# Editing a minibinder against a PIN family protein

The surface that the binder covered was mostly helical, with leucines and aromatic rings set among polar and charged side chains. It belonged to a putative toxin-antitoxin system toxin component of the PIN family, from Cytophagales. All structures and binding effects described here came from computation rather than measurement.

Target: MSKKPRIVIDPNLLASVLIGGRTRTHFYELLEVADQIDICYADELVAEVEALPRHSYFQQKGIDEAITHQFLTLFTSLSLKVFVTSKVKVGRDENDFYLLSLCRDARADYLLTGDPDLLILGGYGQTKILRFPEILELLPDILKTE

Starting minibinder: QKRSRRYLKLLLKIEVRDEDGEIRVFNLELYVDVDNPDVVYETFRFLKEFLGFEIVSATIKEEEVVLQ

The 68-residue binder met this surface mainly through its second strand and first helix. Each trial was built on the best design so far, the incumbent, and compared with it. All edits were to the binder.

## The strand and helix at the interface

Trial 1 made F26K in the second strand, where Phe26 lay against the target's Tyr28, Leu31 and Glu32. The edit was predicted to leave the binder's hold far looser than that of the starting design. No reliable bound arrangement emerged, so new contacts could not be read. A charged side chain probably suited the greasy surface around the target's Leu31 poorly, even with a glutamate nearby.

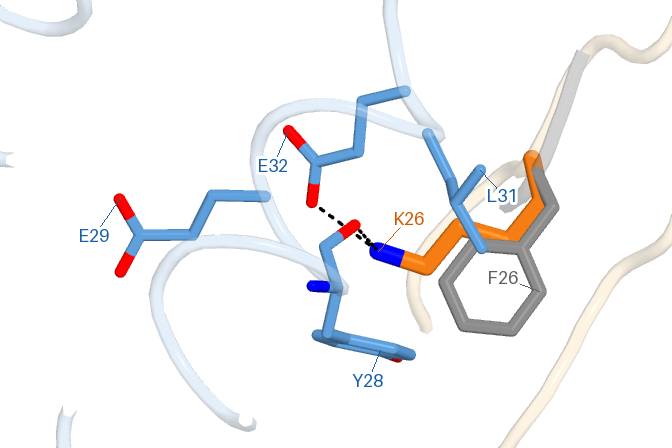
F26K is shown with the target's Tyr28, Glu29, Leu31 and Glu32, with the old side chain gray, the new one orange and target residues blue, as in every close-up. Here and below, any dashes link polar atoms that lie close in one sampled model; the description keeps to bonds found in a majority of the models.

Trial 2 made T43I in the helix, where Thr43 touched the target's Leu74. This variant was expected to bind more tightly, and it became the incumbent. Ile43 met the same leucine. Isoleucine keeps threonine's branched shape but replaces the hydroxyl with hydrocarbon, which likely made a better match for a nonpolar neighbour.

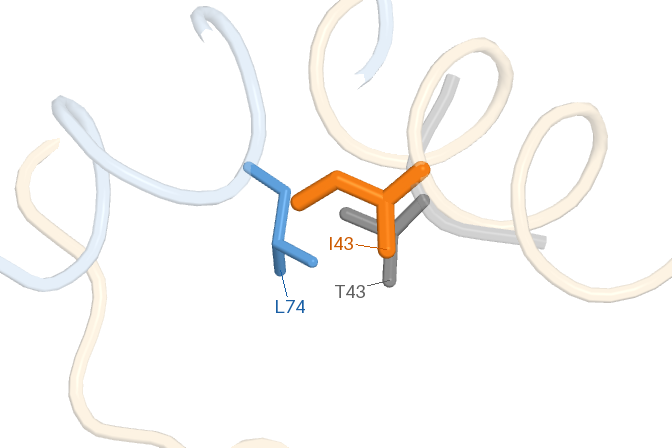
T43I is shown beside the target's Leu74.

Trial 3 made R45Q at a helix position that only grazed the target's Gln70. In the computation it looked like a wash, and Arg45 stayed. Gln45 was just as peripheral, suggesting that the charge mattered little. Elsewhere, the binder's Glu19 gained a hydrogen bond to the target's Tyr28 and its Glu42 met the target's Thr73, without evident benefit.

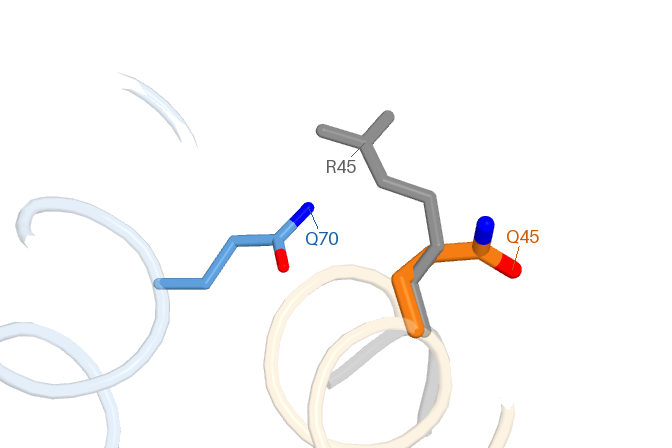
R45Q is shown near the target's Gln70.

Trial 4 combined F26Y, Y31G and F46Y. Phe26 touched the target's Tyr28, Leu31 and Glu32, Tyr31 made a backbone hydrogen bond with its Ser77, and Phe46 rested against its Leu18, Gln70, Phe71 and Leu74. Under these edits, predicted affinity fell sharply, and all were discarded. The complex could not be modelled with confidence. The added hydroxyls may have been awkward to bury, or glycine may have loosened the strand, but no single edit could be blamed.

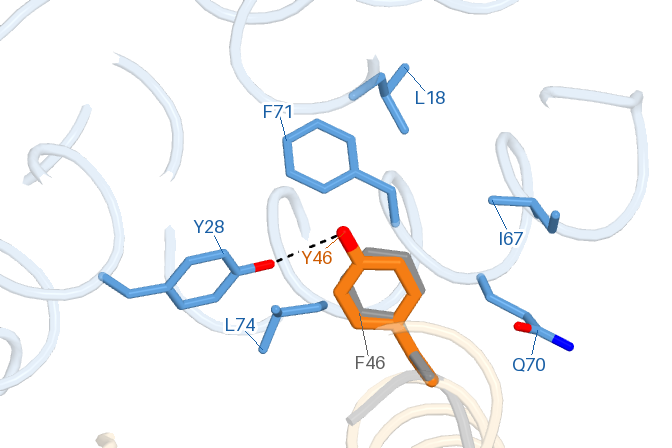
F46Y is shown among the target's Leu18, Tyr28, Ile67, Gln70, Phe71 and Leu74.

## The helix face and the neighbouring strand

Trial 5 made L51F in the helix, where Leu51 touched the target's Arg24 and Tyr28. The binder ended up with better predicted binding, and this variant became the incumbent. Phe51 kept those partners and also reached the target's Val17 and Phe27, although the binder's Val39 lost touch with the target's Thr73. The larger ring probably filled a partly aromatic hollow more completely.

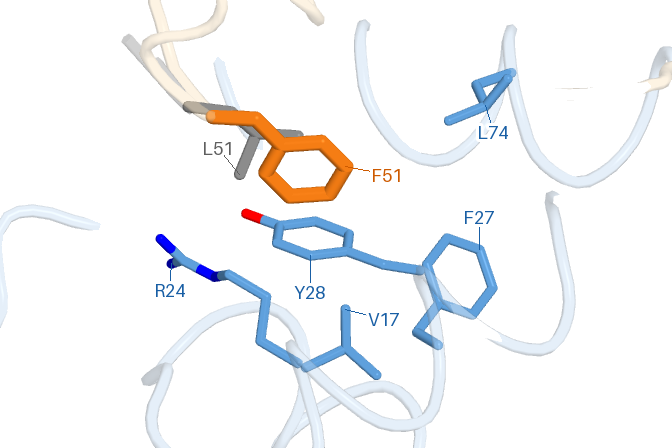
L51F is shown among the target's Val17, Arg24, Phe27, Tyr28 and Leu74.

Trial 6 made E42Q in the helix, where Glu42 leaned on the target's Thr73. The edit left the modelled hold about as it was and was not kept. Gln42 made the same contact, which apparently did not depend on a negative charge.

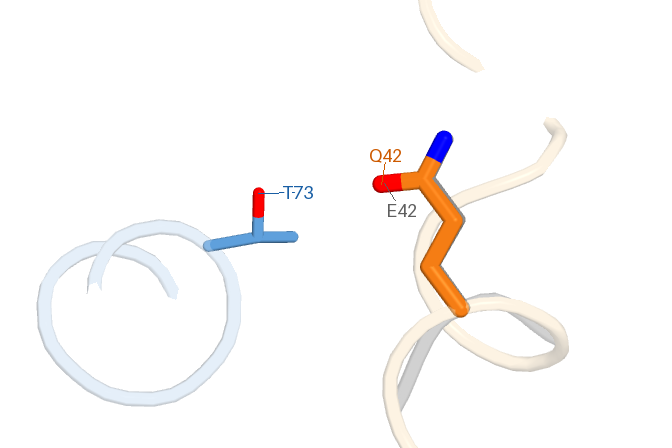
E42Q is shown beside the target's Thr73.

Trial 7 made F50M in the helix, where Phe50 sat against the target's Leu18, Arg24 and Ile67. This variant was expected to bind less tightly than the incumbent, so Phe50 stayed. Met50 still touched Leu18 and Ile67, but met the target's Arg24 through a backbone hydrogen bond in place of packing. A slender, flexible chain likely covered this patch less well than a flat ring.

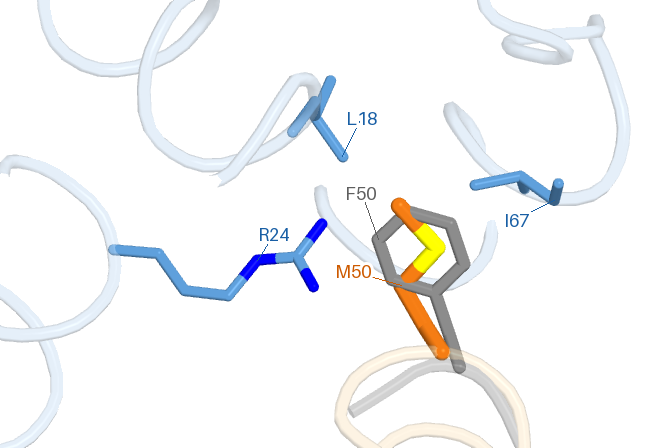
F50M is shown with the target's Leu18, Arg24 and Ile67.

Trial 8 made I43F, replacing the helix isoleucine that touched the target's Leu74. Computationally it looked like a downgrade, and Ile43 was retained. Phe43 reached the target's Leu78 as well as Leu74, so wider contact did not ensure a better result. Together with trial 2, this suggested a site suited to a nonpolar side chain of moderate size.

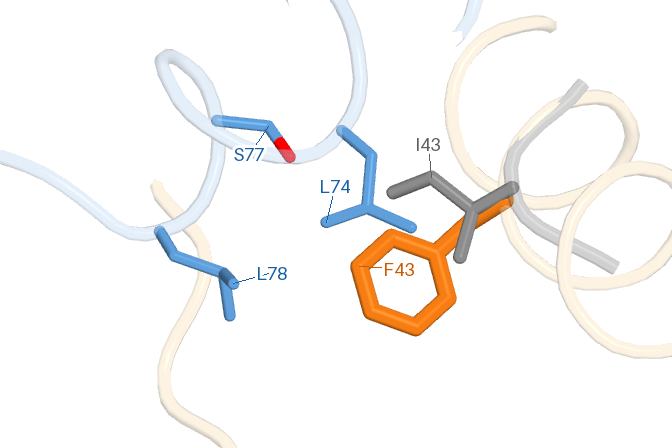
I43F is shown with the target's Leu74, Ser77 and Leu78.

Trial 9 made L30I in the second strand, where Leu30 lay against the target's Ser77 and Leu78. Predicted affinity hardly moved, and Leu30 stayed. Ile30 kept both partners, so the site seemed indifferent to where the hydrocarbon branched.

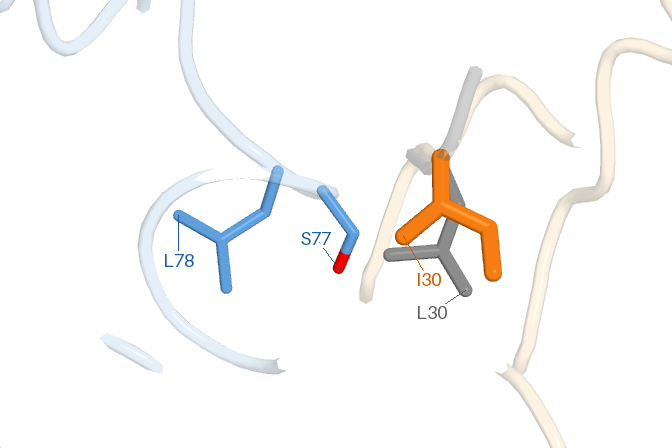
L30I is shown beside the target's Ser77 and Leu78.

Trial 10 made F46N in the helix, where Phe46 now contacted the target's Gln70, Phe71 and Leu74. The binder came out with much worse predicted binding, and the edit was dropped. Asn46 hydrogen-bonded to the backbone of Gln70 and still touched Leu74, but lost Phe71. The binder's Phe51 also traded the target's Val17 for Leu74. The new polar bond probably could not repay the loss of a buried ring.

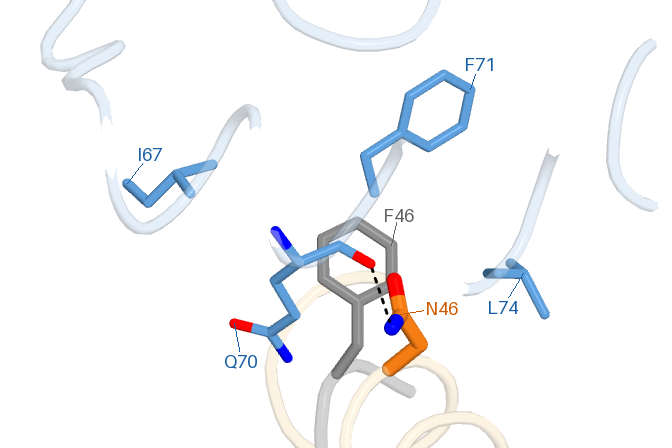
F46N is shown with the target's Ile67, Gln70, Phe71 and Leu74.

Trial 11 made F51D, replacing the helix ring that sat among the target's Val17, Arg24, Phe27 and Tyr28. The edit left the computed hold far looser, and Phe51 stayed. Asp51 formed a salt bridge with the target's Arg24 and a hydrogen bond with its Tyr28, but gave up Val17 and Phe27. Nearby contacts shifted too, with the binder's own Arg24 switching its salt bridge from the target's Glu32 to the target's Glu29. As in trial 5, filling the hollow with nonpolar bulk seemed to be what counted.

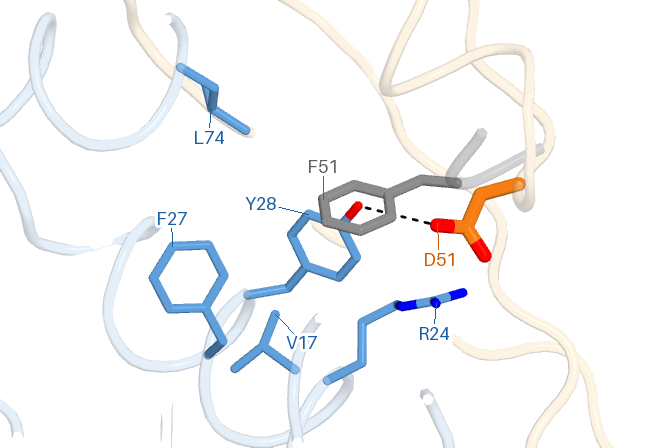
F51D is shown among the target's Val17, Arg24, Phe27, Tyr28 and Leu74.

## The loops and the strand edge

Trial 12 made F53Y in the loop after the helix, where Phe53 touched the target's Tyr28. This variant was expected to bind far less tightly and was set aside. Tyr53 still met Tyr28, but the binder's Arg24 lost its contact with that ring, and its Phe51 lost the target's Val17. The hydroxyl may have disturbed neighbouring packing, though the contacts did not fully explain so large a drop.

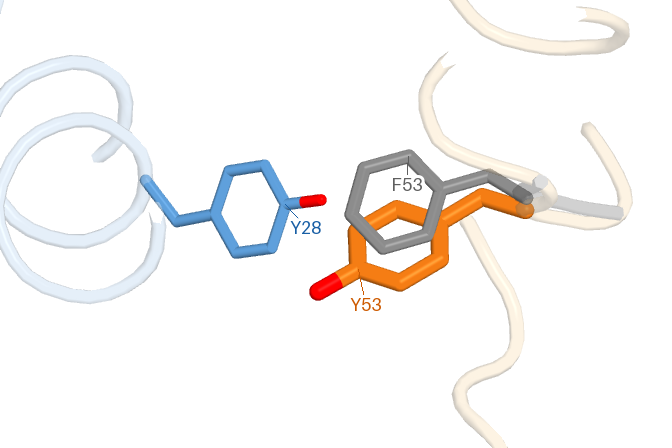
F53Y is shown beside the target's Tyr28.

Trial 13 combined F26L, E29I and N36R. In the strand, Phe26 touched the target's Tyr28, Leu31 and Glu32, while Glu29 formed a salt bridge with its Lys4 and lay against its Asp35. Asn36, in a loop, had no lasting target contact. In the computation the set looked like an upgrade, and it became the incumbent.

Leu26 kept only Leu31, Ile29 kept Asp35 without the salt bridge, and Arg36 made no lasting contact. The binder's Val39 regained the target's Thr73. Leucine preserved the nonpolar character that lysine had removed in trial 1, while isoleucine may have steadied the strand and removed a negative charge beside Asp35. None of the edits was tried alone, so the credit could not be divided.

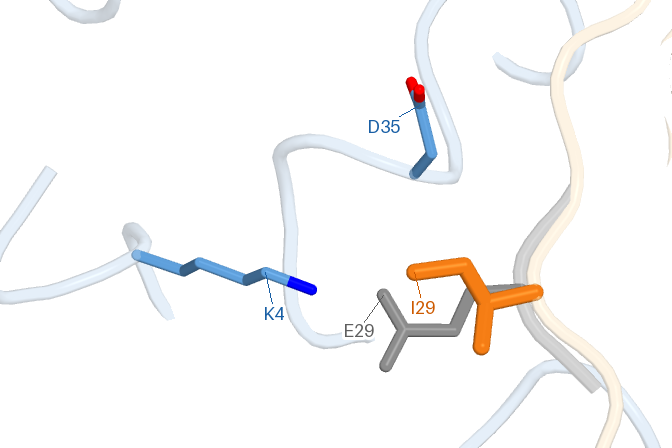
E29I is shown with the target's Lys4 and Asp35.

Trial 14 made K2H near the binder's amino terminus. Lys2 had touched the target's Phe83 in the starting design but had no stable partner in the incumbent. Modelled affinity stayed about level, and Lys2 remained. His2 found no partner either, which probably explained the indifference.

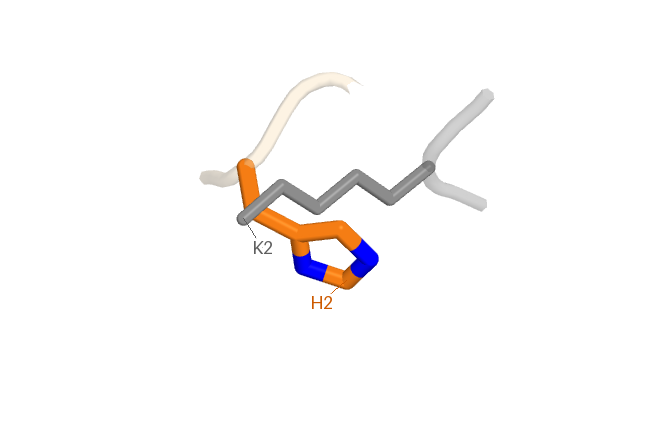
K2H is shown with the old binder laid onto the new pose and no target residue close enough to draw.

Trial 15 made F53L, at the loop phenylalanine beside the target's Tyr28. The binder ended up with worse predicted binding, so Phe53 stayed. Leu53 still touched Tyr28, but the binder's Leu26 shifted from the target's Leu31 to its Tyr28 and Glu32, and the binder's Asn27 lost hydrogen bonds to the backbone of Leu31 and Glu32. With tyrosine also disfavored, an unsubstituted ring seemed best at keeping this region in place.

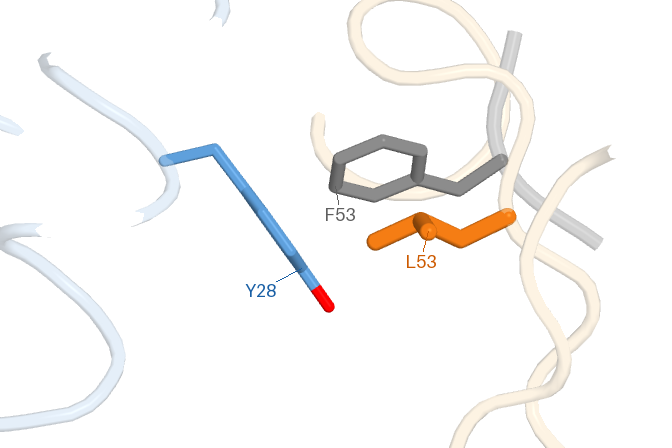
F53L is shown beside the target's Tyr28.

Trial 16 combined V25I, N27R and L67V. In the second strand, Val25 only brushed the target's Glu32, while Asn27 made backbone hydrogen bonds with its Leu31, Ala34 and Asp35, also bonding to the backbone of Glu32 and resting against Asp35. Leu67, in the third strand, had no lasting target contact. The edits left the predicted hold about as it was and were not kept. Ile25 and Val67 remained marginal, and Arg27 lost only the bond to Glu32. Bonds between backbones can survive a side-chain swap, which may explain the tolerance.

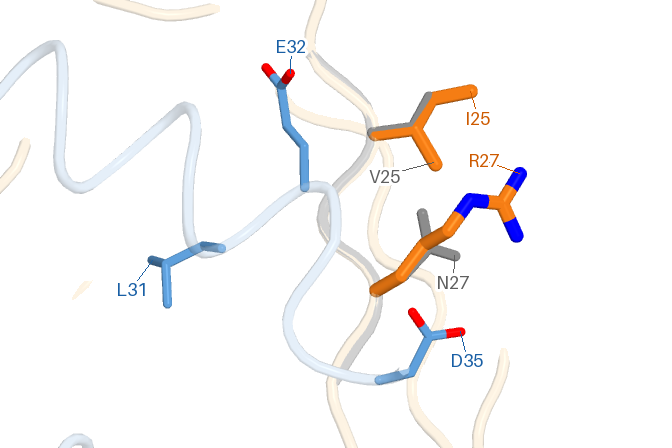
N27R and V25I are shown with the target's Leu31, Glu32 and Asp35.

## The whole interface

The best design overall came from trial 13 and carried F26L, E29I, N36R, T43I and L51F. It was predicted to bind far better than the start, with a confidently modelled interface.

Final minibinder: QKRSRRYLKLLLKIEVRDEDGEIRVLNLILYVDVDRPDVVYEIFRFLKEFFGFEIVSATIKEEEVVLQ

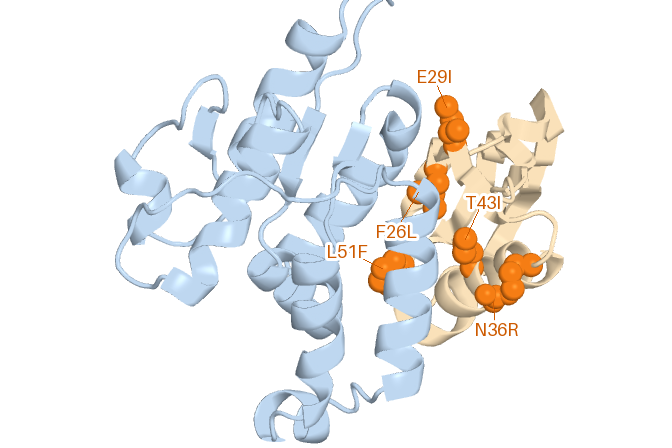
The whole final complex is shown with the target pale blue, the binder pale orange and the side chains that differ from the start as orange spheres.

The predictions favored a nonpolar, largely aromatic binder face. Phenylalanine was preferred at position 46 against the target's Phe71 and Leu74, at 50 against its Leu18, Arg24 and Ile67, at 51 among its Val17, Arg24, Phe27 and Tyr28, and at 53 beside its Tyr28. Position 43 did best with the more compact isoleucine against the target's Leu74.

Along the strand, the models favored a nonpolar residue at 26 beside the target's Leu31 and accepted leucine or isoleucine at 30. Binder positions 27 and 31 supplied backbone hydrogen bonds, while the salt bridge from position 29 appeared dispensable, at least alongside the other edits of its trial. Positions 2, 42 and 45 tolerated the swaps tried.

The predictions argued against lysine at 26, excess bulk at 43, methionine at 50, and tyrosine or leucine at 53. They also weighed heavily against trading the rings at 46 and 51 for small polar or charged side chains, even ones that gained a hydrogen bond or salt bridge.